The target is a bacterial acylphosphatase, a small enzyme that hydrolyses acyl phosphates. The site spans two helices and their neighbouring loops, and the binder is a nanobody.

Target sequence: MSSPKSHTSLLLRISGRVQGVGFRYTMRTIANQTGITGWVRNLPDGAVEALIQGDDAALAAMKAWCREGPAFARVDQVQETLRTGEAAHESFAIRG

Starting nanobody: EVQLVESGGGLVQAGGSLRLSCVASGIILRRSVTAWYRQPPGNERDWVATIINKRAFYADSVKGRFTVSRDNAKNTLYLQMNSLEPEDTATYYCWDFGRIIWGQGTLVTVSS

The predicted pose of the binder on its target:
């Protein structure tokens, strides 16, 4: 059962050894190929934070990939928060 | 050791069809994000199609003509290419996003 909403937005907080391993760049590549919009950034505490918007199937697949990460990542946790009413982004950007 | 091996390339006339295979070892394709890319002669590699879970995504230039699929029992990714055009001439590669690895490629030549 997928959500009927076309504007699903999820905020992800990805913790572990996840910076300096190509996480943000790989996420953008997958997003661009799948129609996911939003942004991703490194946090000062070492985590990666991302807002992802798209259809439910694309978001589910992105979340599944994030639990594995790129080859040299160690992903300890992926926390997700649903965002309702979030403005639609037109692209997927790396914000730092 | 992770390996991706492409096959199925060859010479085909414009308008024809061809099916490429990418056999994986050392990874489970059902659990990964994998894609087809192609490198036309003298050009950079271009994205063709990606399969994530059970959903497929395509570059605009191949939509409606190419279909990516996966056979989980054979751990094999396929690219069915129909209505081939000379512009589709390229070496085709499969790619795994989790392991950051390419296959060796398989050459497709489309003649007019």
């Amino acid at each position: 059962m997928s959500s009927p909403k076309s504007h699903t937005s999820l905020l992800l907080r990805i913790s572990g050894r996840v910076q300096g391993v190509g996480f943000r760049y790989t996420m953008r590549t997958i997003a661009n190929q799948t129609g996911i919009t939003g942004w991703v950034r490194n946090l000062p505490d070492g985590a990666v934070e991302a807002l992802i918007q798209g259809d439910d199937a694309a978001l589910a697949a992105m979340k599944a990939w994030c639990r594995e990460g790129p080859a040299f990542a160690r992903v300890d946790q992926v926390q997700e928060t649903l965002r309702t009413g979030e403005a639609a982004h037109e692209s997927f950007a790396i914000r730092g | 050791e992770v390996q991706l091996v492409e096959s199925g390339g060859g010479l085909v006339q414009a308008g024809g069809s061809l099916r490429l295979s990418c056999v994986a070892s050392g990874i489970i394709l059902r659990r990964s994000v994998t894609a087809w890319y192609r490198q036309p002669p003298g050009n950079e590699r271009d994205w063709v199609a990606t399969i994530i879970n059970k959903r497929a995504f395509y570059a605009d230039s191949v939509k409606g003509r190419f279909t990516v699929s996966r056979d989980n029992a054979k751990n094999t990714l396929y690219l069915q290419m129909n209505s081939l055009e000379p512009e589709d001439t390229a070496t085709y590669y499969c790619w795994d996003f989790g392991r950051i690895i390419w296959g060796q490629g398989t050459l497709v030549t489309v003649s007019s």

All structures and binding changes here are computed predictions rather than observations. Numbering is sequential along each chain, not by antibody convention, and mutations are always in the binder.

Initially, the binder's framework residues Tyr37 and Trp47 join Thr50 of CDR2 in hydrogen bonding to target Gln33. Also in CDR2, Ile52 lies against target Thr34 and Ala61, Arg55 against Ala57, and Phe57 against Thr34. Val33 of CDR1 meets target Ile30 and Trp65. In CDR3, Phe97 covers target Thr26, Thr29 and Ile30, while Gly98 hydrogen bonds to target Ala71, backbone to backbone.

## Design 1

Valine in place of Thr50, with leucine in place of Phe97, is predicted to be detrimental. Valine lacks the hydroxyl that bonds to target Gln33, and leucine offers the helix less surface. No reliable pose emerges, and either loss could be responsible.

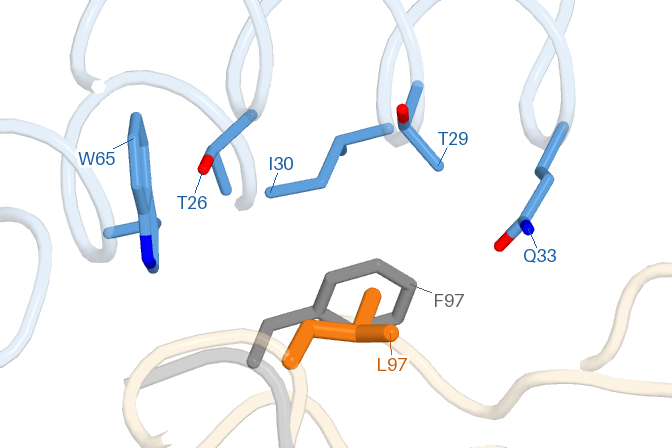
Leucine (orange) in place of Phe97 (gray), overlaid on the earlier pose, with target Thr26, Thr29 and Ile30 in blue. Only one of the repeated predictions is pictured each time, with dashes for its possible hydrogen bonds; only those that persist from model to model count as bonds in the text.

## Design 2

The model says lysine in place of Arg55, with leucine in place of Phe97, weakens the interface. The binder cannot be placed confidently. Lysine keeps the charge beside target Ala57, so suspicion falls on the recurring leucine, though it is never tested alone.

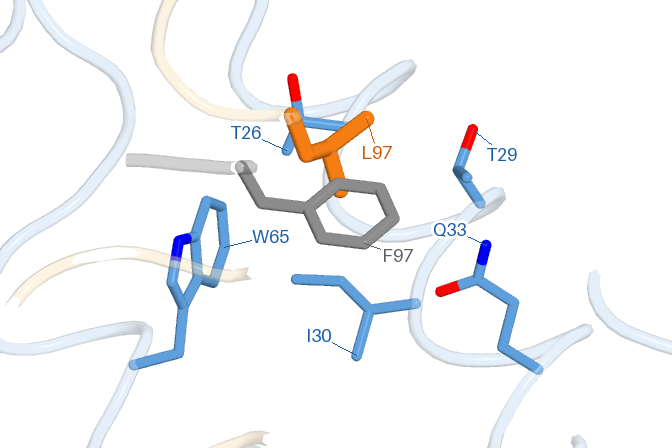
Leucine in place of Phe97, near target Thr26, Thr29 and Ile30.

## Design 3

The verdict on aspartate in place of Val33 is sharply reduced predicted binding. The pose is uncertain, but burying a charge against hydrophobic target Ile30 and Trp65 is probably costly.

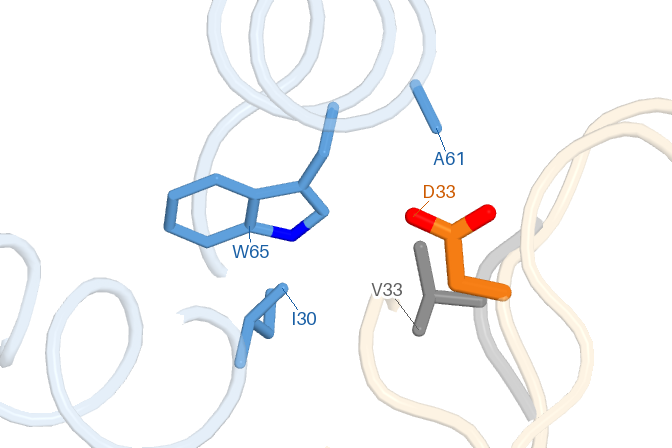
Aspartate in place of Val33, overlaid on the earlier pose beside target Ile30 and Trp65.

## Design 4

Histidine in place of Ile52, with leucine in place of Gly98, is computed to be detrimental. Polar histidine may suit target Ala61 poorly, or leucine may disturb CDR3 near target Ala71; there is no dependable structure to decide.

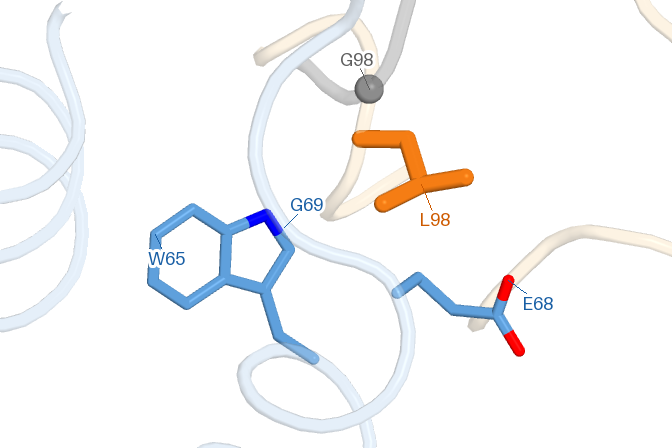
Leucine in place of Gly98, near target Trp65, Glu68 and Gly69.

## Design 5

The model says isoleucine in place of Gly98, with lysine in place of Arg99, strengthens the interface, making this the current lead. Ile98 keeps the backbone bond to target Ala71 and adds packing against Trp65 and Glu68. Lys99, like the arginine, only grazes target Ala71.

Elsewhere, binder Arg55 gains a salt bridge to target Asp55, and Phe97 gains contact with target Gln33 and a backbone hydrogen bond to Trp65. Neither mutation can take sole credit.

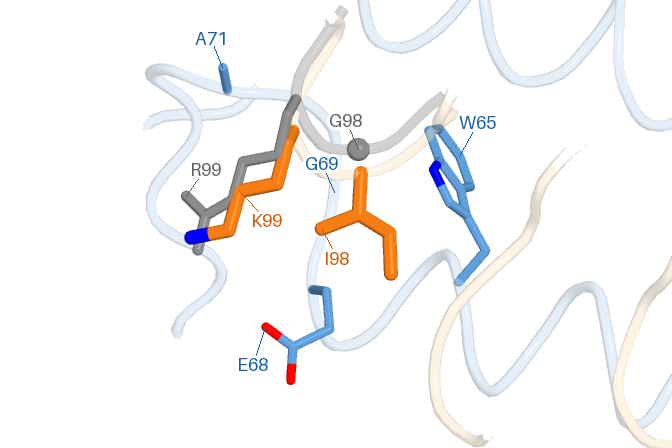
Isoleucine and lysine in place of Gly98 and Arg99, near target Trp65, Glu68 and Ala71.

## Design 6

For proline in place of Arg55, the computed verdict is greatly reduced binding. Proline cannot form the salt bridge to target Asp55 and may distort CDR2, though no trustworthy pose confirms this.

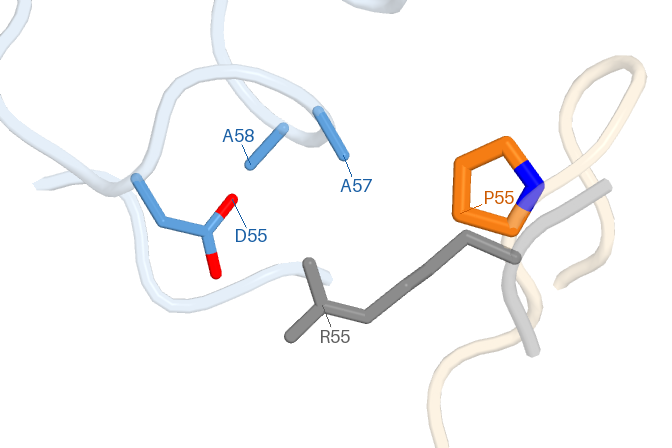
Proline in place of Arg55, near target Asp55, Ala57 and Ala58.

## Design 7

Asparagine in place of Ile98 is predicted to be inconsequential, and the current lead keeps isoleucine. Packing against target Trp65 and Glu68 disappears, the backbone bond to Ala71 survives, and binder Phe97 regains target Thr26. The isoleucine's packing therefore seems dispensable.

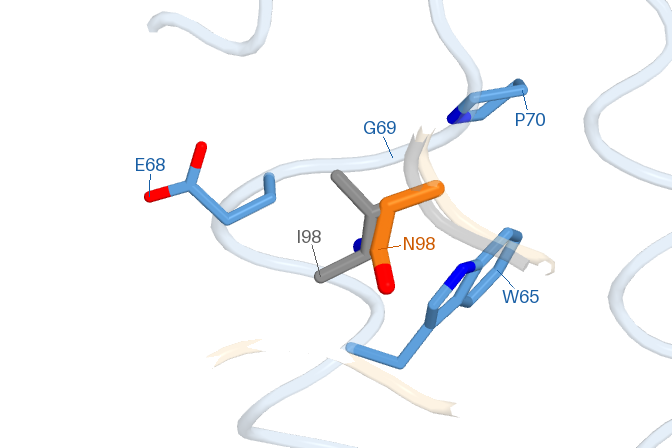
Asparagine in place of Ile98, near target Trp65, Glu68 and Pro70.

## Design 8

The model says glutamine in place of Phe57 weakens the interface. The ring rests on target Gln33 and Thr34, whereas glutamine merely brushes them and Gly35, in an altered pose. A flexible polar chain seems a poor substitute for a flat face.

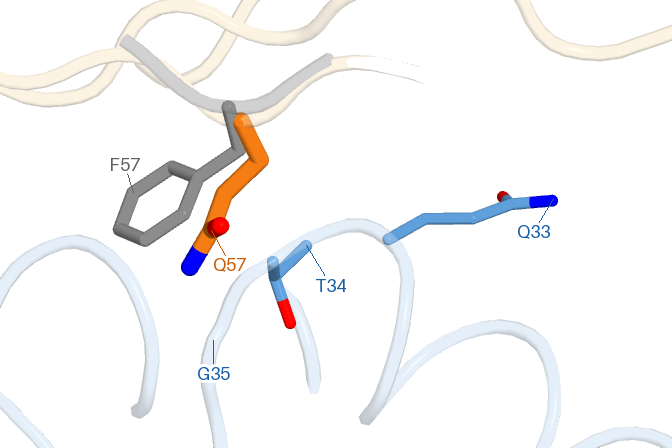
Glutamine in place of Phe57 near target Gln33, Thr34 and Gly35, with the old binder overlaid on the new pose.

## Design 9

The verdict on glutamate in place of Arg55, with asparagine in place of Ile98, is much weaker predicted binding. The pose is unresolved. Since the asparagine alone changes little, the likely cause is glutamate, which would repel target Asp55.

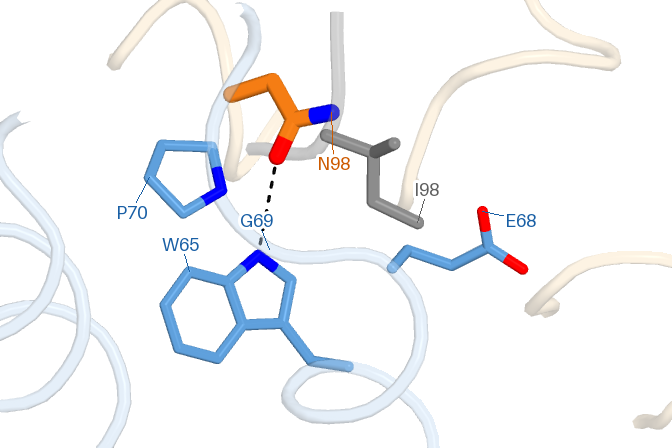
Asparagine in place of Ile98, beside target Trp65, Glu68 and Gly69.

## Design 10

Serine in place of Phe57, with aspartate in place of Phe97, is computed to be severely detrimental. No convincing complex emerges. Both rings covering the target helix from Thr29 to Thr34 are gone, and a charge probably suits target Ile30 badly.

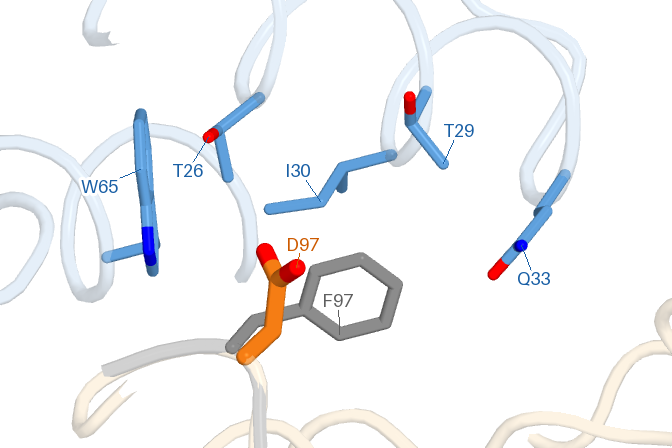
Aspartate in place of Phe97, overlaid on the earlier pose beside target Thr29, Ile30 and Gln33.

## Design 11

The model says leucine in place of Val33 greatly weakens the interface. Leucine is still hydrophobic, so the space against target Trp65 may simply be too tight, an inference made without a reliable pose.

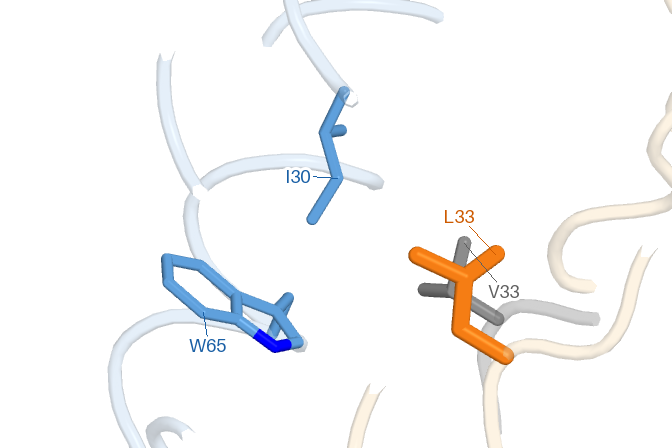
Leucine in place of Val33, near target Ile30 and Trp65.

## Design 12

For aspartate in place of Val33, now in the current lead, the verdict is again sharply reduced predicted binding. Placement remains uncertain, and stripping water from a carboxylate beside target Trp65 presumably remains expensive.

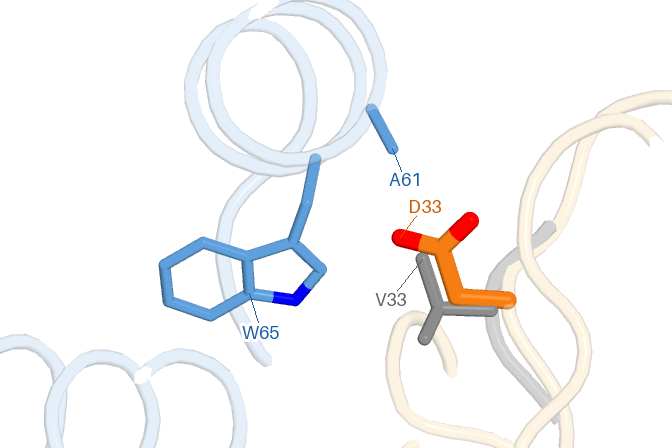
Aspartate in place of Val33, overlaid on the earlier pose beside target Ala61 and Trp65.

## Design 13

Glutamate in place of Arg55, with leucine in place of Phe57, is predicted to be strongly detrimental. No clear pose results. Reversing the charge facing target Asp55 and removing the ring over Gln33 and Thr34 could both contribute.

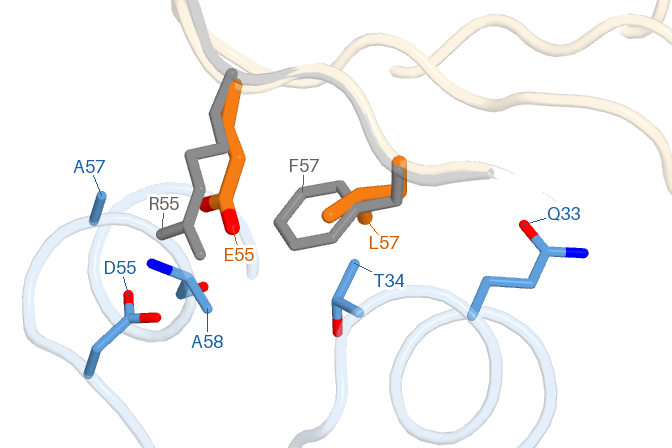
Glutamate and leucine in place of Arg55 and Phe57, overlaid on the earlier pose beside target Gln33, Thr34 and Asp55.

## Design 14

The model says alanine in place of Phe57 badly weakens the interface. The structure is uncertain, but a methyl group probably cannot cover target Gln33 and Thr34, consistent with alanine costing more than glutamine.

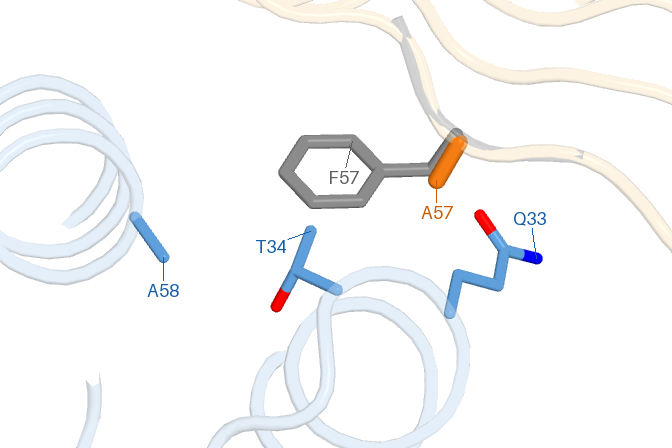
Alanine in place of Phe57, overlaid on the earlier pose beside target Gln33, Thr34 and Ala58.

## Design 15

The verdict on tryptophan in place of Phe57 is greatly improved predicted binding, and this becomes the current lead. The indole keeps target Gln33 and Thr34, reaches Ala58 and Ala61 on the second helix, and hydrogen bonds to the Thr34 backbone. Binder Phe97 also recovers target Thr26. A broader ring carrying its own donor plausibly explains the gain, and fits the losses with glutamine and alanine.

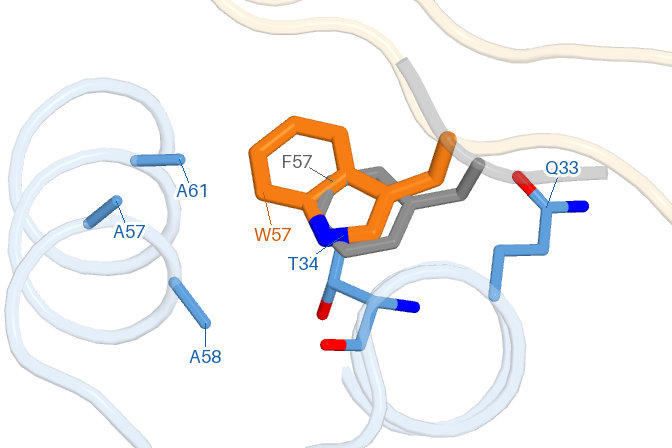
Tryptophan in place of Phe57, near target Gln33, Thr34, Ala58 and Ala61.

## Design 16

Glutamate in place of Thr50, with valine in place of Ile100, is computed to be very detrimental. Glutamate may crowd the hydrogen bonds around target Gln33, while valine shortens a CDR3 side chain resting on target Pro70 and Ala71. No credible pose helps separate the two.

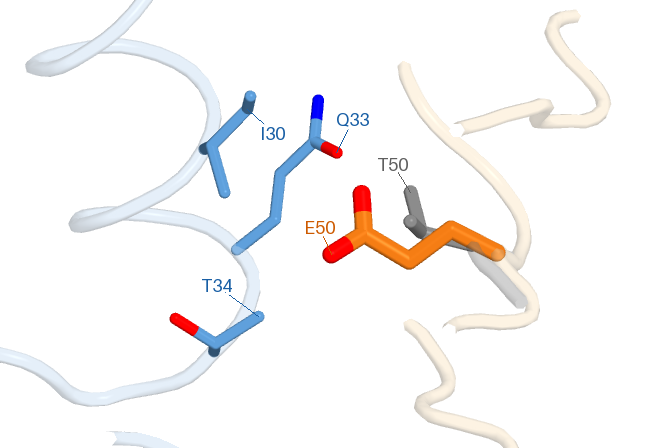
Glutamate in place of Thr50, overlaid on the earlier pose beside target Ile30, Gln33 and Thr34.

## Design 17

The model says alanine in place of Val33, with methionine in place of Ile100, greatly strengthens the interface, and both enter the current lead. Ala33 only skims target Trp65, and Met100 covers target Pro70 and Ala71 as isoleucine does. Binder Phe97 loses target Thr26, and Ile98 loses target Trp65.

These contacts do not explain the gain. Alanine might relieve crowding, or flexible methionine might fit the loop better.

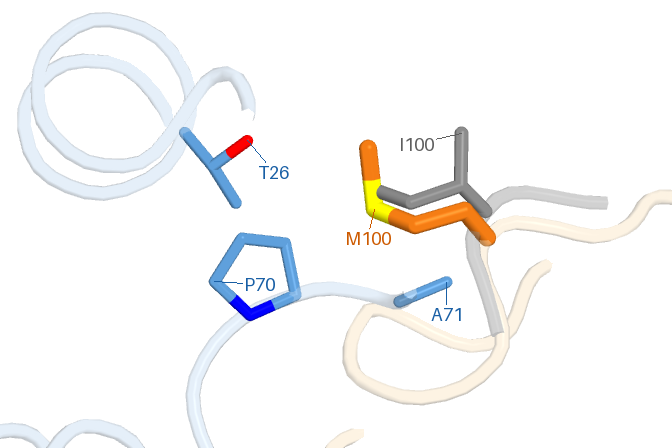
Methionine in place of Ile100, near target Thr26, Pro70 and Ala71.

## Design 18

For valine in place of Phe97, the computed verdict is far weaker binding. The binder finds no settled position. Valine is probably too short to cover target Thr29 and Ile30, in keeping with the earlier designs lacking this ring.

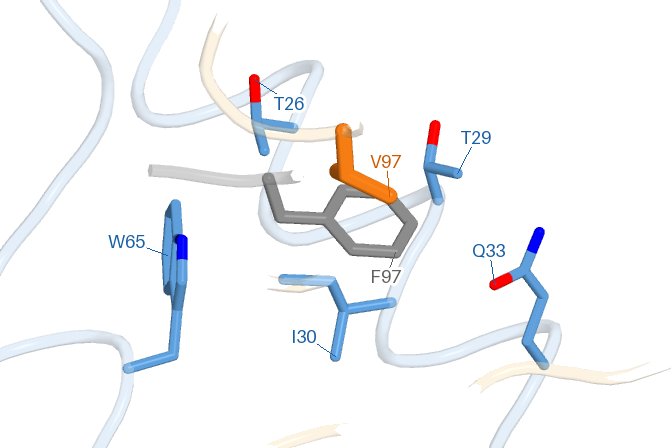
Valine in place of Phe97, near target Thr29, Ile30 and Trp65.

## Design 19

Methionine in place of Ile52, with leucine in place of Arg55, is predicted to be detrimental. Met52 keeps target Ala61 and adds Ile30, but binder Trp57 loses its own contact with Ala61. Leu55 still touches target Ala57 but forfeits the salt bridge. The losses apparently outweigh the added packing.

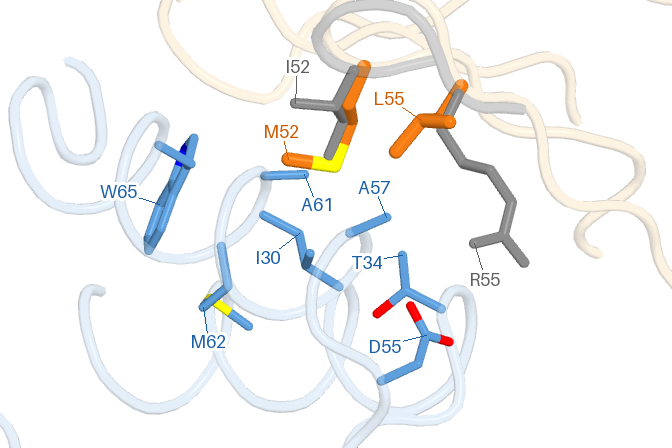
Methionine and leucine in place of Ile52 and Arg55, near target Ile30, Asp55, Ala57 and Ala61.

## What the target wants

The best design overall is design 17, whose mutations from the start give Ala33, Trp57, Ile98, Lys99 and Met100. Its modelled interface is confident, and its predicted binding is far better than the starting nanobody's.

Final sequence: EVQLVESGGGLVQAGGSLRLSCVASGIILRRSATAWYRQPPGNERDWVATIINKRAWYADSVKGRFTVSRDNAKNTLYLQMNSLEPEDTATYYCWDFIKMIWGQGTLVTVSS

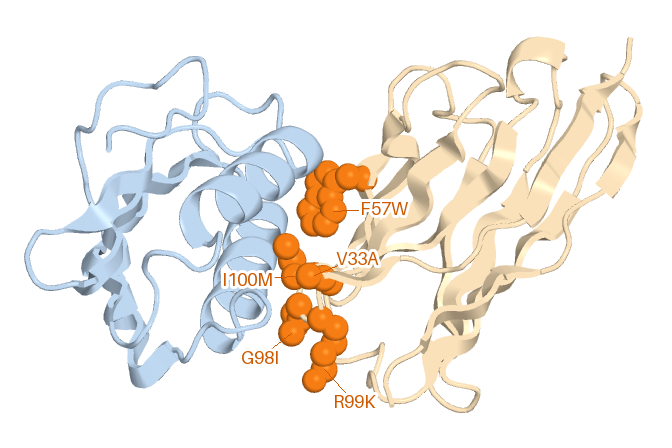
The final complex, with the target pale blue, the binder pale orange and the mutated side chains as orange spheres.

The predictions favor two aromatic anchors on the binder: tryptophan at 57, spanning both helices, and phenylalanine at 97, over target Thr29 and Ile30. They favor arginine at 55 opposite target Asp55. Binder Tyr37, Trp47 and Thr50 remain around target Gln33, and Ile52 against target Ala61, though none is tested alone.

Binder position 33 appears to need a small nonpolar side chain, and alanine there does best in combination with methionine at 100. Position 98 accepts isoleucine or asparagine, both keeping the backbone bond to target Ala71.

The predictions argue against leucine or aspartate at binder position 33, proline or glutamate at 55, and shrinking either aromatic anchor. Acidic residues at 50 and 97 also look unfavorable, although that evidence comes only from paired mutations.